# Mutating a minibinder against a Fur family regulator

The target was a Fur family transcriptional regulator (ferric uptake regulator) from Lachnospiraceae.

Target sequence: MQKKYRTKTSKALDEFVESRQGKCFSAARVSKYLKEQDIEVNLTTVYRNLDKLVDEGRLVRFKATNSDTYSYRENDEHTHCDEHFHMQCKKCGRVIHLEDDIMKKIATDLCAKYDFAINYKDSSISGICGECRAEHEKK

Starting binder sequence: GLEELVRIFARFTKEGLGNDEALVRLLKRMRREFSEEEGERFYSRLLDELDKEEREMFFDFAERHLEQ

Modelled complex:
Amino acid sequence: MQKKYRTKTSKALDEFVESRQGKCFSAARVSKYLKEQDIEVNLTTVYRNLDKLVDEGRLVRFKATNSDTYSYRENDEHTHCDEHFHMQCKKCGRVIHLEDDIMKKIATDLCAKYDFAINYKDSSISGICGECRAEHEKK
Amino acid sequence: GLEELVRIFARFTKEGLGNDEALVRLLKRMRREFSEEEGERFYSRLLDELDKEEREMFFDFAERHLEQ
């Protein structure tokens, strides 16, 4: 039983993730938060802790359009199913959930036509949401 | 540049990390000199090149030598 050995870093990271309310964040944002809490850790330690949370399924990791850097967000429990993936706007990061019947049809068609099985965990359809497309059409 | 450093550390990690003094000195210099953006790019690019077990090997190496 190791309940008393939660590190200050692990506890503060949990608090940070909760404070984001599902919004995306970078490792640099985490590092900045930890410094604000008087917790000095190097960036390696931050990445190691984030990697653990991704492995545990508490976070998802992805790259935004035109970025070589990873972003993270809390795994959304409101989807309730490992058999779903989402649409994600490459410009604003908004996550749009597909309806079950649409999801099943897509998965079935991909399997039938291409012998392809979707990895639902960490998978998303990349695109641009309606709000961002409207902004691109302005002069 | 940064991509050369990524390739160096990725290759070294895959071949086995030792106590190579030159690599340790390079790691410490990078920590001192990298901007926040450069650090994020380095780690993100390195994660692209390593699998889960290799990432843990690198983290162990880096934490061991940067905790001073």

All structures and outcomes described here came from computation, not measurement.

## Round 1: M57E

M57E left computed binding about where it was. Binder position 57, in helix 4, made no consistent contact with the target as either methionine or glutamate, which probably explains why the added charge mattered so little. The starting design remained the incumbent.

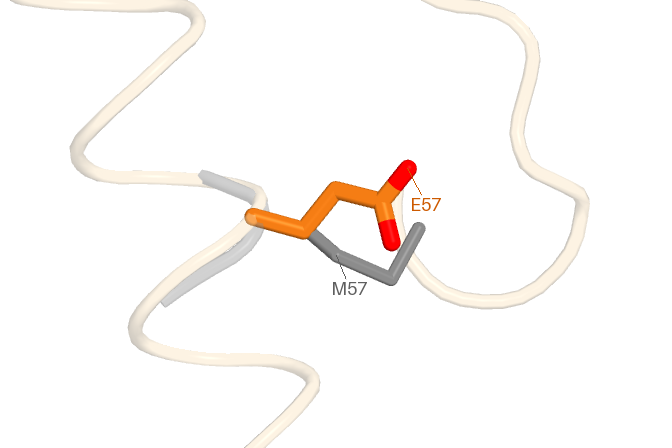
M57E, with the old side chain gray and the new one orange; target residues, blue in these close-ups, are too distant to appear here. In every panel, a dashed line is a polar contact in that particular model; the text follows the consensus of the predictions, so the two can differ.

## Round 2: K52R

With K52R, the design ranked about level with the incumbent. Binder Lys52, in helix 4, rested against target Asp55, and arginine kept that contact while adding a salt bridge. An exposed charge pair competes with water, so its net value may have been small. Lysine stayed.

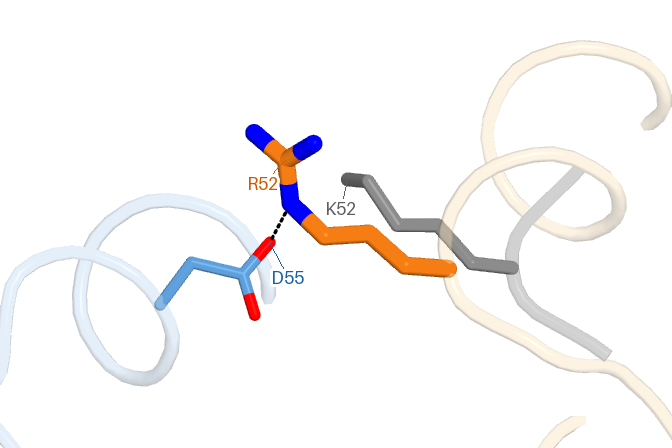
K52R beside target Asp55.

## Round 3: E63D

E63D was predicted to impair binding. Binder Glu63, in helix 4, hydrogen-bonded to target Thr45 and formed a salt bridge with target Arg48. Aspartate kept the bridge and lay against Arg48, but lost the bond to Thr45. Being one carbon shorter, it may have served the two partners less well, and it was dropped.

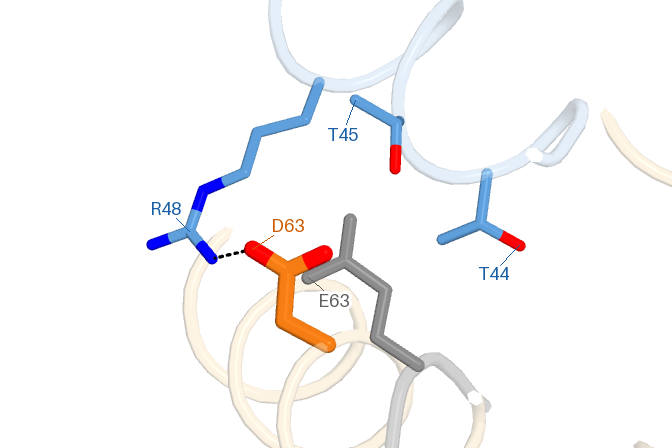
E63D with target Thr44, Thr45 and Arg48.

## Round 4: K52Q

K52Q made no real difference to predicted binding. Glutamine still leaned on target Asp55 and hydrogen-bonded to it, while binder Glu56 no longer sat close to the like-charged target Asp51. Since lysine, arginine and glutamine performed alike, position 52 apparently did not need a positive charge. The incumbent was unchanged.

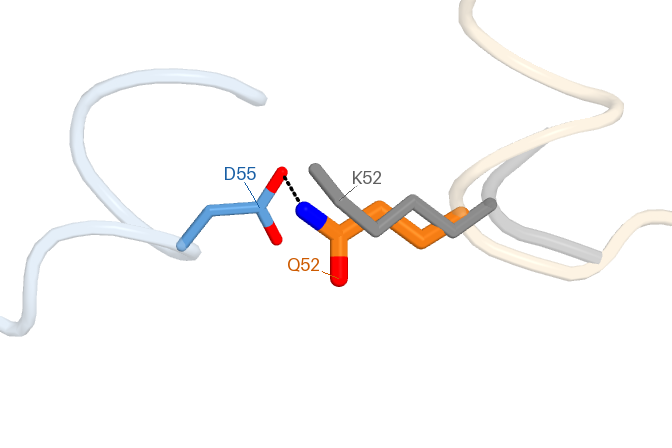
K52Q next to target Asp55.

## Round 5: R45G

Computed binding went up with R45G. Binder Arg45, in helix 3, had packed against Asp68 in a target loop, whereas glycine made no lasting contact. The contacts don't explain the gain, particularly as glycine tends to weaken helices. Removing a long side chain may have let the helix settle better against the loop. This variant became the incumbent.

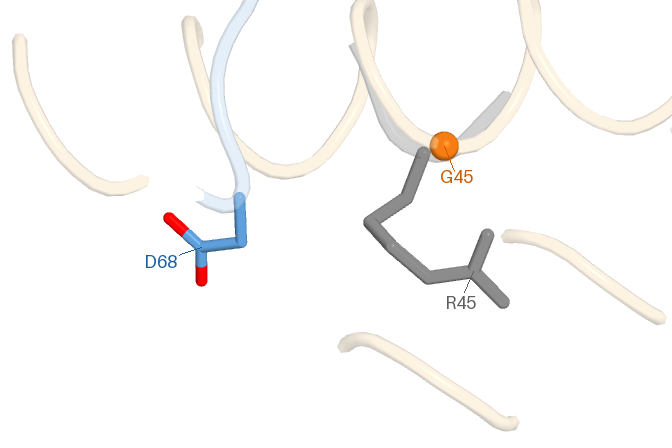
R45G near target Asp68.

## Round 6: A62G

A62G ranked much the same as the incumbent. The methyl group of binder Ala62, in helix 4, had packed against target Thr44, and glycine only grazed that residue. This small contact seemed dispensable, but the mutation was not kept in this round.

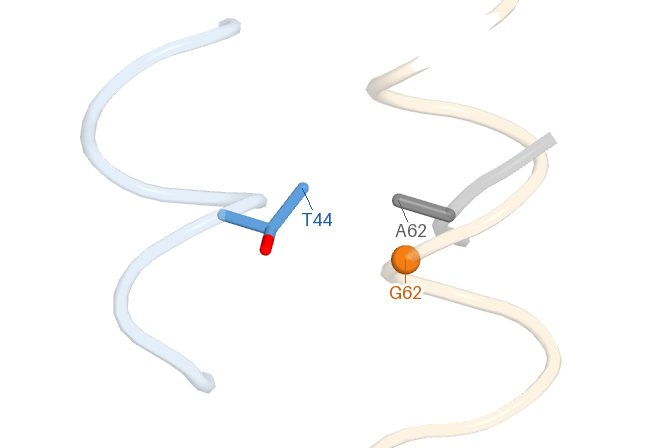
A62G alongside target Thr44.

## Round 7: R41A, Y43L, A62R

Together, R41A, Y43L and A62R were predicted to impair binding severely. In the incumbent, binder Arg41 formed a salt bridge with target Asp68, and binder Ala62 touched target Thr44. Binder Tyr43, in helix 3, packed against target Leu43, Thr44 and Tyr47 and hydrogen-bonded to Thr44.

The variant could not be placed reliably on the target, so its contacts were unknown. Losing the charge pair, losing the tyrosine or crowding Thr44 with arginine could each have contributed. All three mutations were discarded.

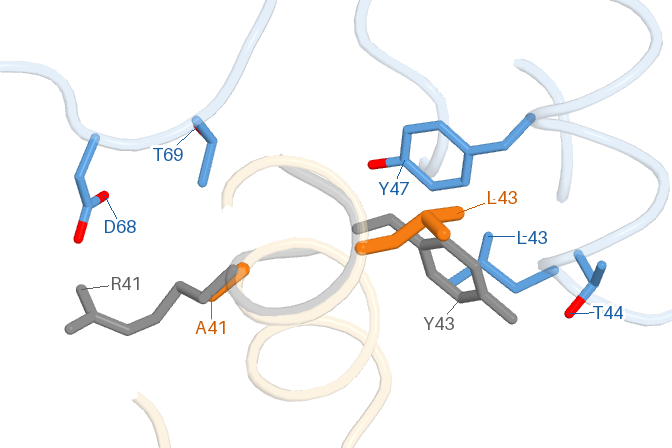
Y43L and R41A, overlaid on the incumbent's pose, with target Leu43, Thr44, Tyr47, Asp68 and Thr69.

## Round 8: E36L, E40A, D48N

Computed binding held roughly steady with E36L, E40A and D48N, all in helix 3. Binder Glu36 had packed on target Ala28, and leucine touched target Lys32 instead. Binder Glu40 had packed on Ala28 and hydrogen-bonded to its backbone, while alanine merely brushed target Leu43, Tyr47 and Thr69.

At binder position 48, asparagine kept the hydrogen bond to target Tyr70 but lost aspartate's packing there and its salt bridge to target Lys63. These three acids appeared replaceable, although gains and losses could have cancelled. The incumbent stood.

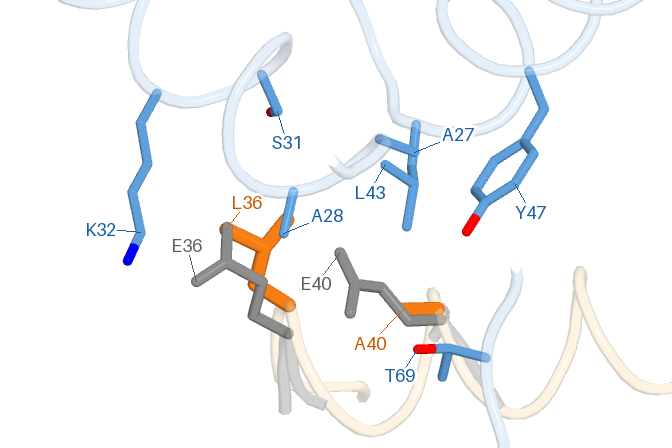
E40A and E36L among target residues including Ala28, Lys32, Leu43, Tyr47 and Thr69.

## Round 9: G39S, M57E, A62G

The design carrying G39S, M57E and A62G ranked higher. Binder position 39, in helix 3, only skimmed target Leu43 as either glycine or serine. Position 57 still had no steady partner, and Gly62 traded alanine's packing on target Thr44 for glancing contacts with target Asn42 and Thr44. Nearby, binder Glu63 gained packing against target Thr45.

Serine generally suits a helix better than glycine, and M57E and A62G had each been neutral alone. G39S was never tested separately, however, so the credit belonged to the combination. All three were carried forward.

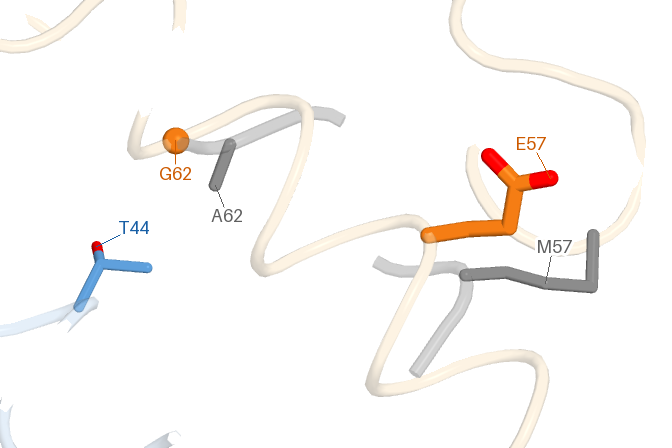
A62G and M57E, shown with target Thr44.

## Round 10: F59N

F59N sent computed binding sharply down. Binder Phe59, in helix 4, had packed against Thr44, Tyr47, Arg48 and Asp51, all along one target helix. With asparagine, no dependable pose emerged. A small polar amide cannot cover the surface that a phenyl ring does, and this single mutation suggested that Phe59 was a central anchor. Phenylalanine was retained.

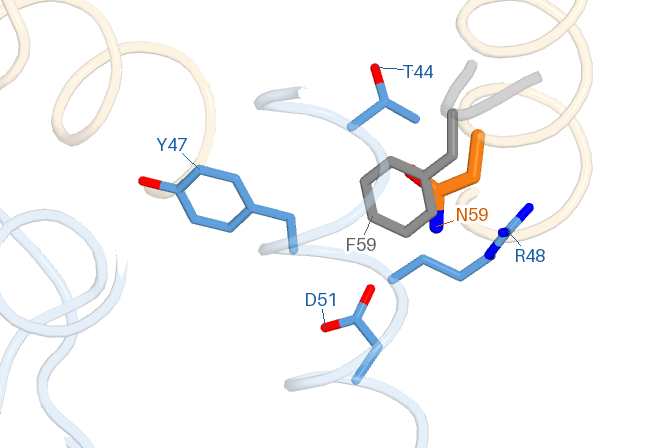
F59N with target Thr44, Tyr47, Arg48 and Asp51.

## Round 11: R31Q

R31Q was predicted to improve binding. Binder Arg31, in helix 2, had no regular contact with the target, and glutamine just reached target Asn42. So light a touch hardly explains the result, though a shorter, neutral side chain may have fitted more easily at the rim of the interface. The mutation joined the incumbent.

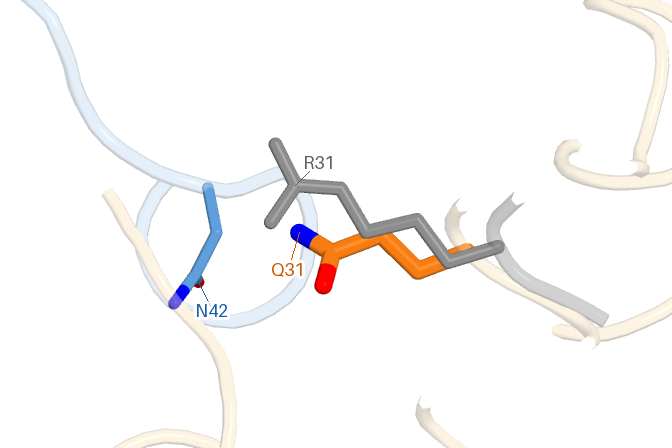
R31Q near target Asn42.

## Round 12: E63D

Applied to the updated incumbent, E63D ranked lower. This time aspartate kept both the hydrogen bond to target Thr45 and the salt bridge to target Arg48, but lost glutamate's packing against Arg48. Binder Phe59 also gained a backbone hydrogen bond with Arg48.

A missing bond to Thr45 therefore could not explain both this result and round 3. More likely, glutamate's extra length gave a better overall fit, and it stayed.

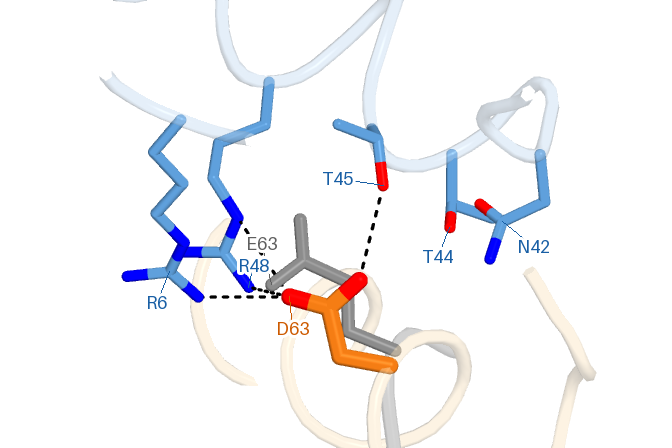
E63D with target Arg6, Asn42, Thr44, Thr45 and Arg48.

## Round 13: K52W, E56P, E67V

Combining K52W, E56P and E67V brought a large drop in computed binding. Binder Lys52 had packed and formed a salt bridge with target Asp55 in the incumbent. Binder Glu56 paired with target Arg48 while lying near target Asp51, and binder Glu67, in a loop, brushed target Asn42.

The variant's placement was too uncertain to read contacts from. Proline lacks the backbone NH that a helix needs, so it could have distorted helix 4, but the bulky tryptophan and the valine were not ruled out. None was kept.

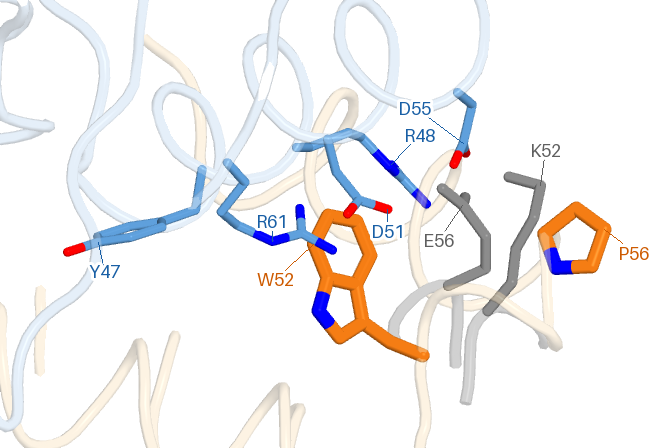
K52W and E56P, superimposed on the incumbent's pose, with target Tyr47, Arg48, Asp51, Asp55 and Arg61.

## Round 14: L47V, E56A, E63Y

With L47V, E56A and E63Y, the design ranked far lower. Binder Leu47, in helix 3, had packed against target Tyr47, Arg61 and Tyr70, and the shorter valine no longer reached Tyr47. Binder Ala56 lost the salt bridge to target Arg48, along with the unfavorable approach to target Asp51. Binder Tyr63 lay against Arg48 but gave up both its salt bridge and the hydrogen bond to target Thr45.

Elsewhere, binder Phe59 lost contact with target Thr44, and binder Gln31 packed on target Asn42. Removing two acids around Arg48 while thinning the nonpolar packing plausibly added up, though the shares could not be separated. The set was rejected.

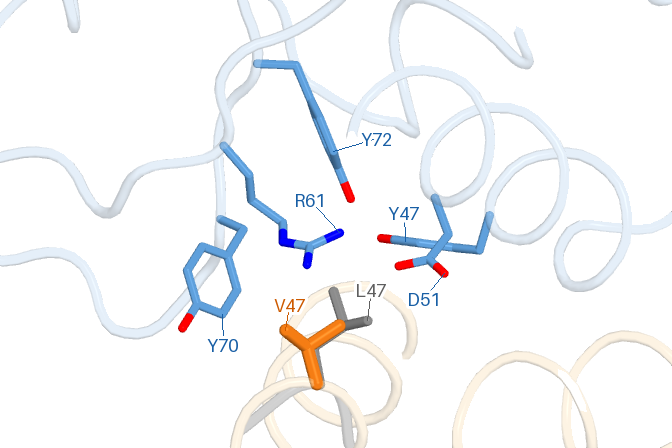
L47V with target Tyr47, Asp51, Arg61, Tyr70 and Tyr72.

## Round 15: L47K

On its own, L47K was predicted to impair binding greatly. Lysine still packed against target Arg61 and Tyr70, but it lost target Tyr47 and brought a positive charge close to Arg61.

The effects spread: binder Tyr43 lost its hydrogen bond to target Thr44, binder Asp48 its packing on Tyr70, and binder Arg55 its packing on target Asp51. Binder Gln31 gained packing on target Asn42 and Leu43 and a hydrogen bond to the latter's backbone, evidently too little to compensate. The site seemed to need an uncharged side chain that reached Tyr47, so leucine remained.

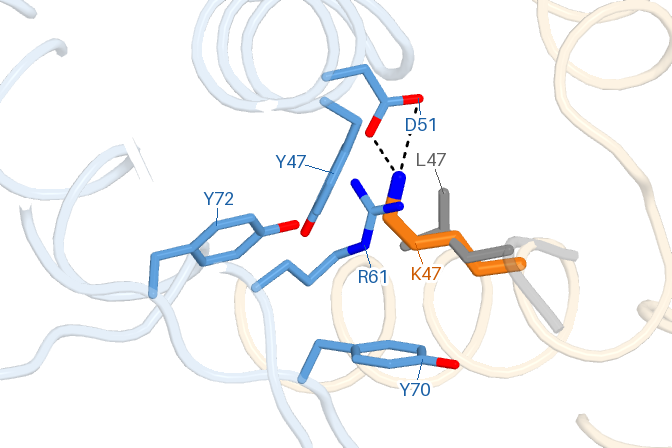
L47K among target Tyr47, Asp51, Arg61, Tyr70 and Tyr72.

## Round 16: E40Y, R55N, E63H

Computed binding fell steeply with E40Y, R55N and E63H. In the incumbent, binder Glu40 hydrogen-bonded to target Ser26 and packed on target Thr69. Binder Arg55, in helix 4, packed and formed a salt bridge with target Asp51, despite the nearby positive charge of target Arg61. Binder Glu63 engaged target Thr45 and Arg48.

No trustworthy complex was obtained for the variant. Asparagine and histidine would be poor substitutes in those salt bridges, and tyrosine added bulk, but the cause could not be pinned on one mutation. The incumbent was kept.

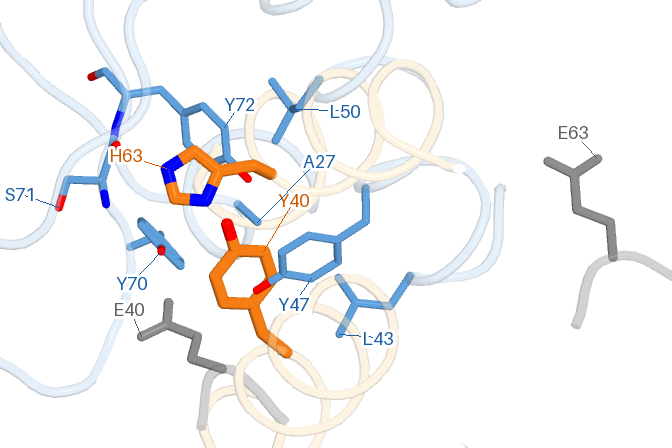
E40Y and E63H, laid over the incumbent's pose, with target residues including Ala27, Leu43, Tyr47 and Tyr70.

## Round 17: E36R, E40Q, L47V

The variant with E36R, E40Q and L47V ranked lower. Binder Arg36 kept glutamate's packing on target Ala28 but came close to the like-charged target Lys35. Binder Gln40 preserved the contacts with target Ser26 and Thr69, and added packing and a backbone hydrogen bond at Ala28.

Binder Val47 again touched target Arg61 and Tyr70 while missing Tyr47, and binder Asp48 stopped packing on Tyr70. Charge repulsion and reduced packing were both plausible causes. None of the mutations was adopted.

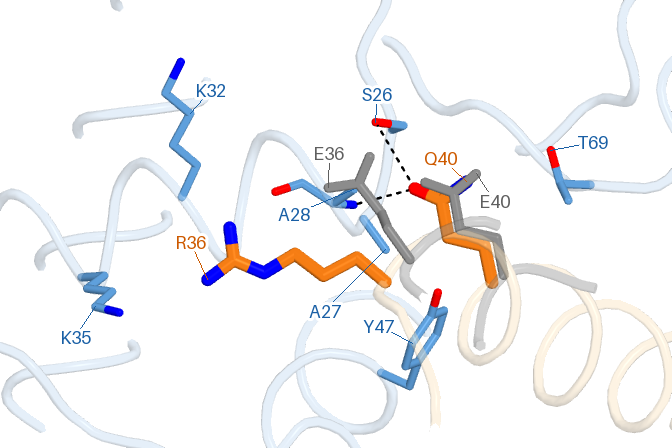
E40Q and E36R with target residues including Ser26, Ala28, Lys35 and Thr69.

## Round 18: Y43V

Y43V lowered computed binding. Binder Tyr43 had spanned target Leu43, Thr44 and Tyr47 and hydrogen-bonded to Thr44, whereas valine touched only Tyr47. Binder Leu47 also lost its packing on target Tyr47, and binder Phe59 its packing on target Thr44. The tyrosine thus appeared to help seat its neighbors as well as make its own contacts, and it was kept.

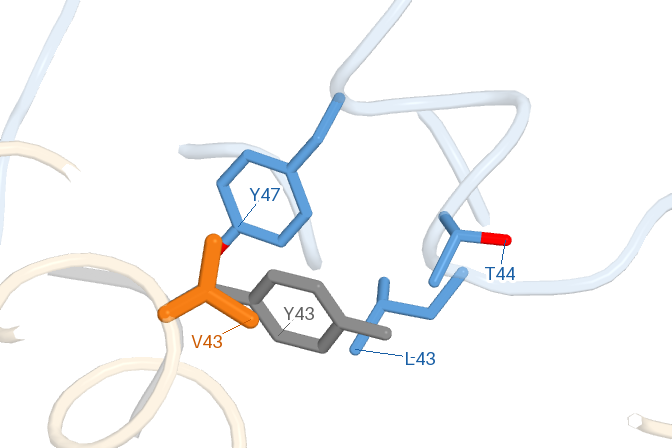
Y43V with target Leu43, Thr44 and Tyr47.

## The final design and what the target wants

The best design was the incumbent from round 11, carrying R31Q, G39S, R45G, M57E and A62G. It ranked far higher than the start, and its interface was predicted with confidence.

Final binder sequence: GLEELVRIFARFTKEGLGNDEALVRLLKRMQREFSEEESERFYSGLLDELDKEEREEFFDFGERHLEQ

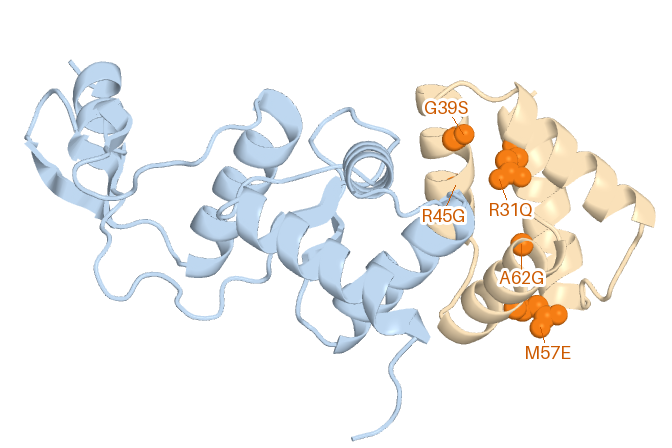
The final complex, with the target pale blue, the binder pale orange and the side chains that differ from the start as orange spheres.

The predictions favored a largely nonpolar core of binder Tyr43, Leu47 and Phe59, all meeting target Tyr47. Position 43 did best with a large aromatic able to hydrogen-bond to target Thr44, position 47 with a nonpolar side chain of leucine's reach, and position 59 with a broad hydrophobic ring.

Beside that core, they favored acids around target Arg48. The evidence was clearest for binder Glu63, where length mattered as well as charge. Binder Glu56 and Asp60 also paired with Arg48, binder Arg55 paired with target Asp51, and binder Ser44 hydrogen-bonded to the backbone of target Tyr70, but none of these was tested alone.

Binder position 52 accepted several long polar side chains, and the acids at 36, 40 and 48 could be replaced together. The predicted gains came from the edges or outside the contact surface, including glycine at 45 and glutamine at 31.

The predictions argued against shrinking the core residues, putting a positive charge at binder position 47 next to target Arg61, and shortening or replacing binder Glu63. Proline in helix 4 also looked risky, although it was only tried alongside other mutations.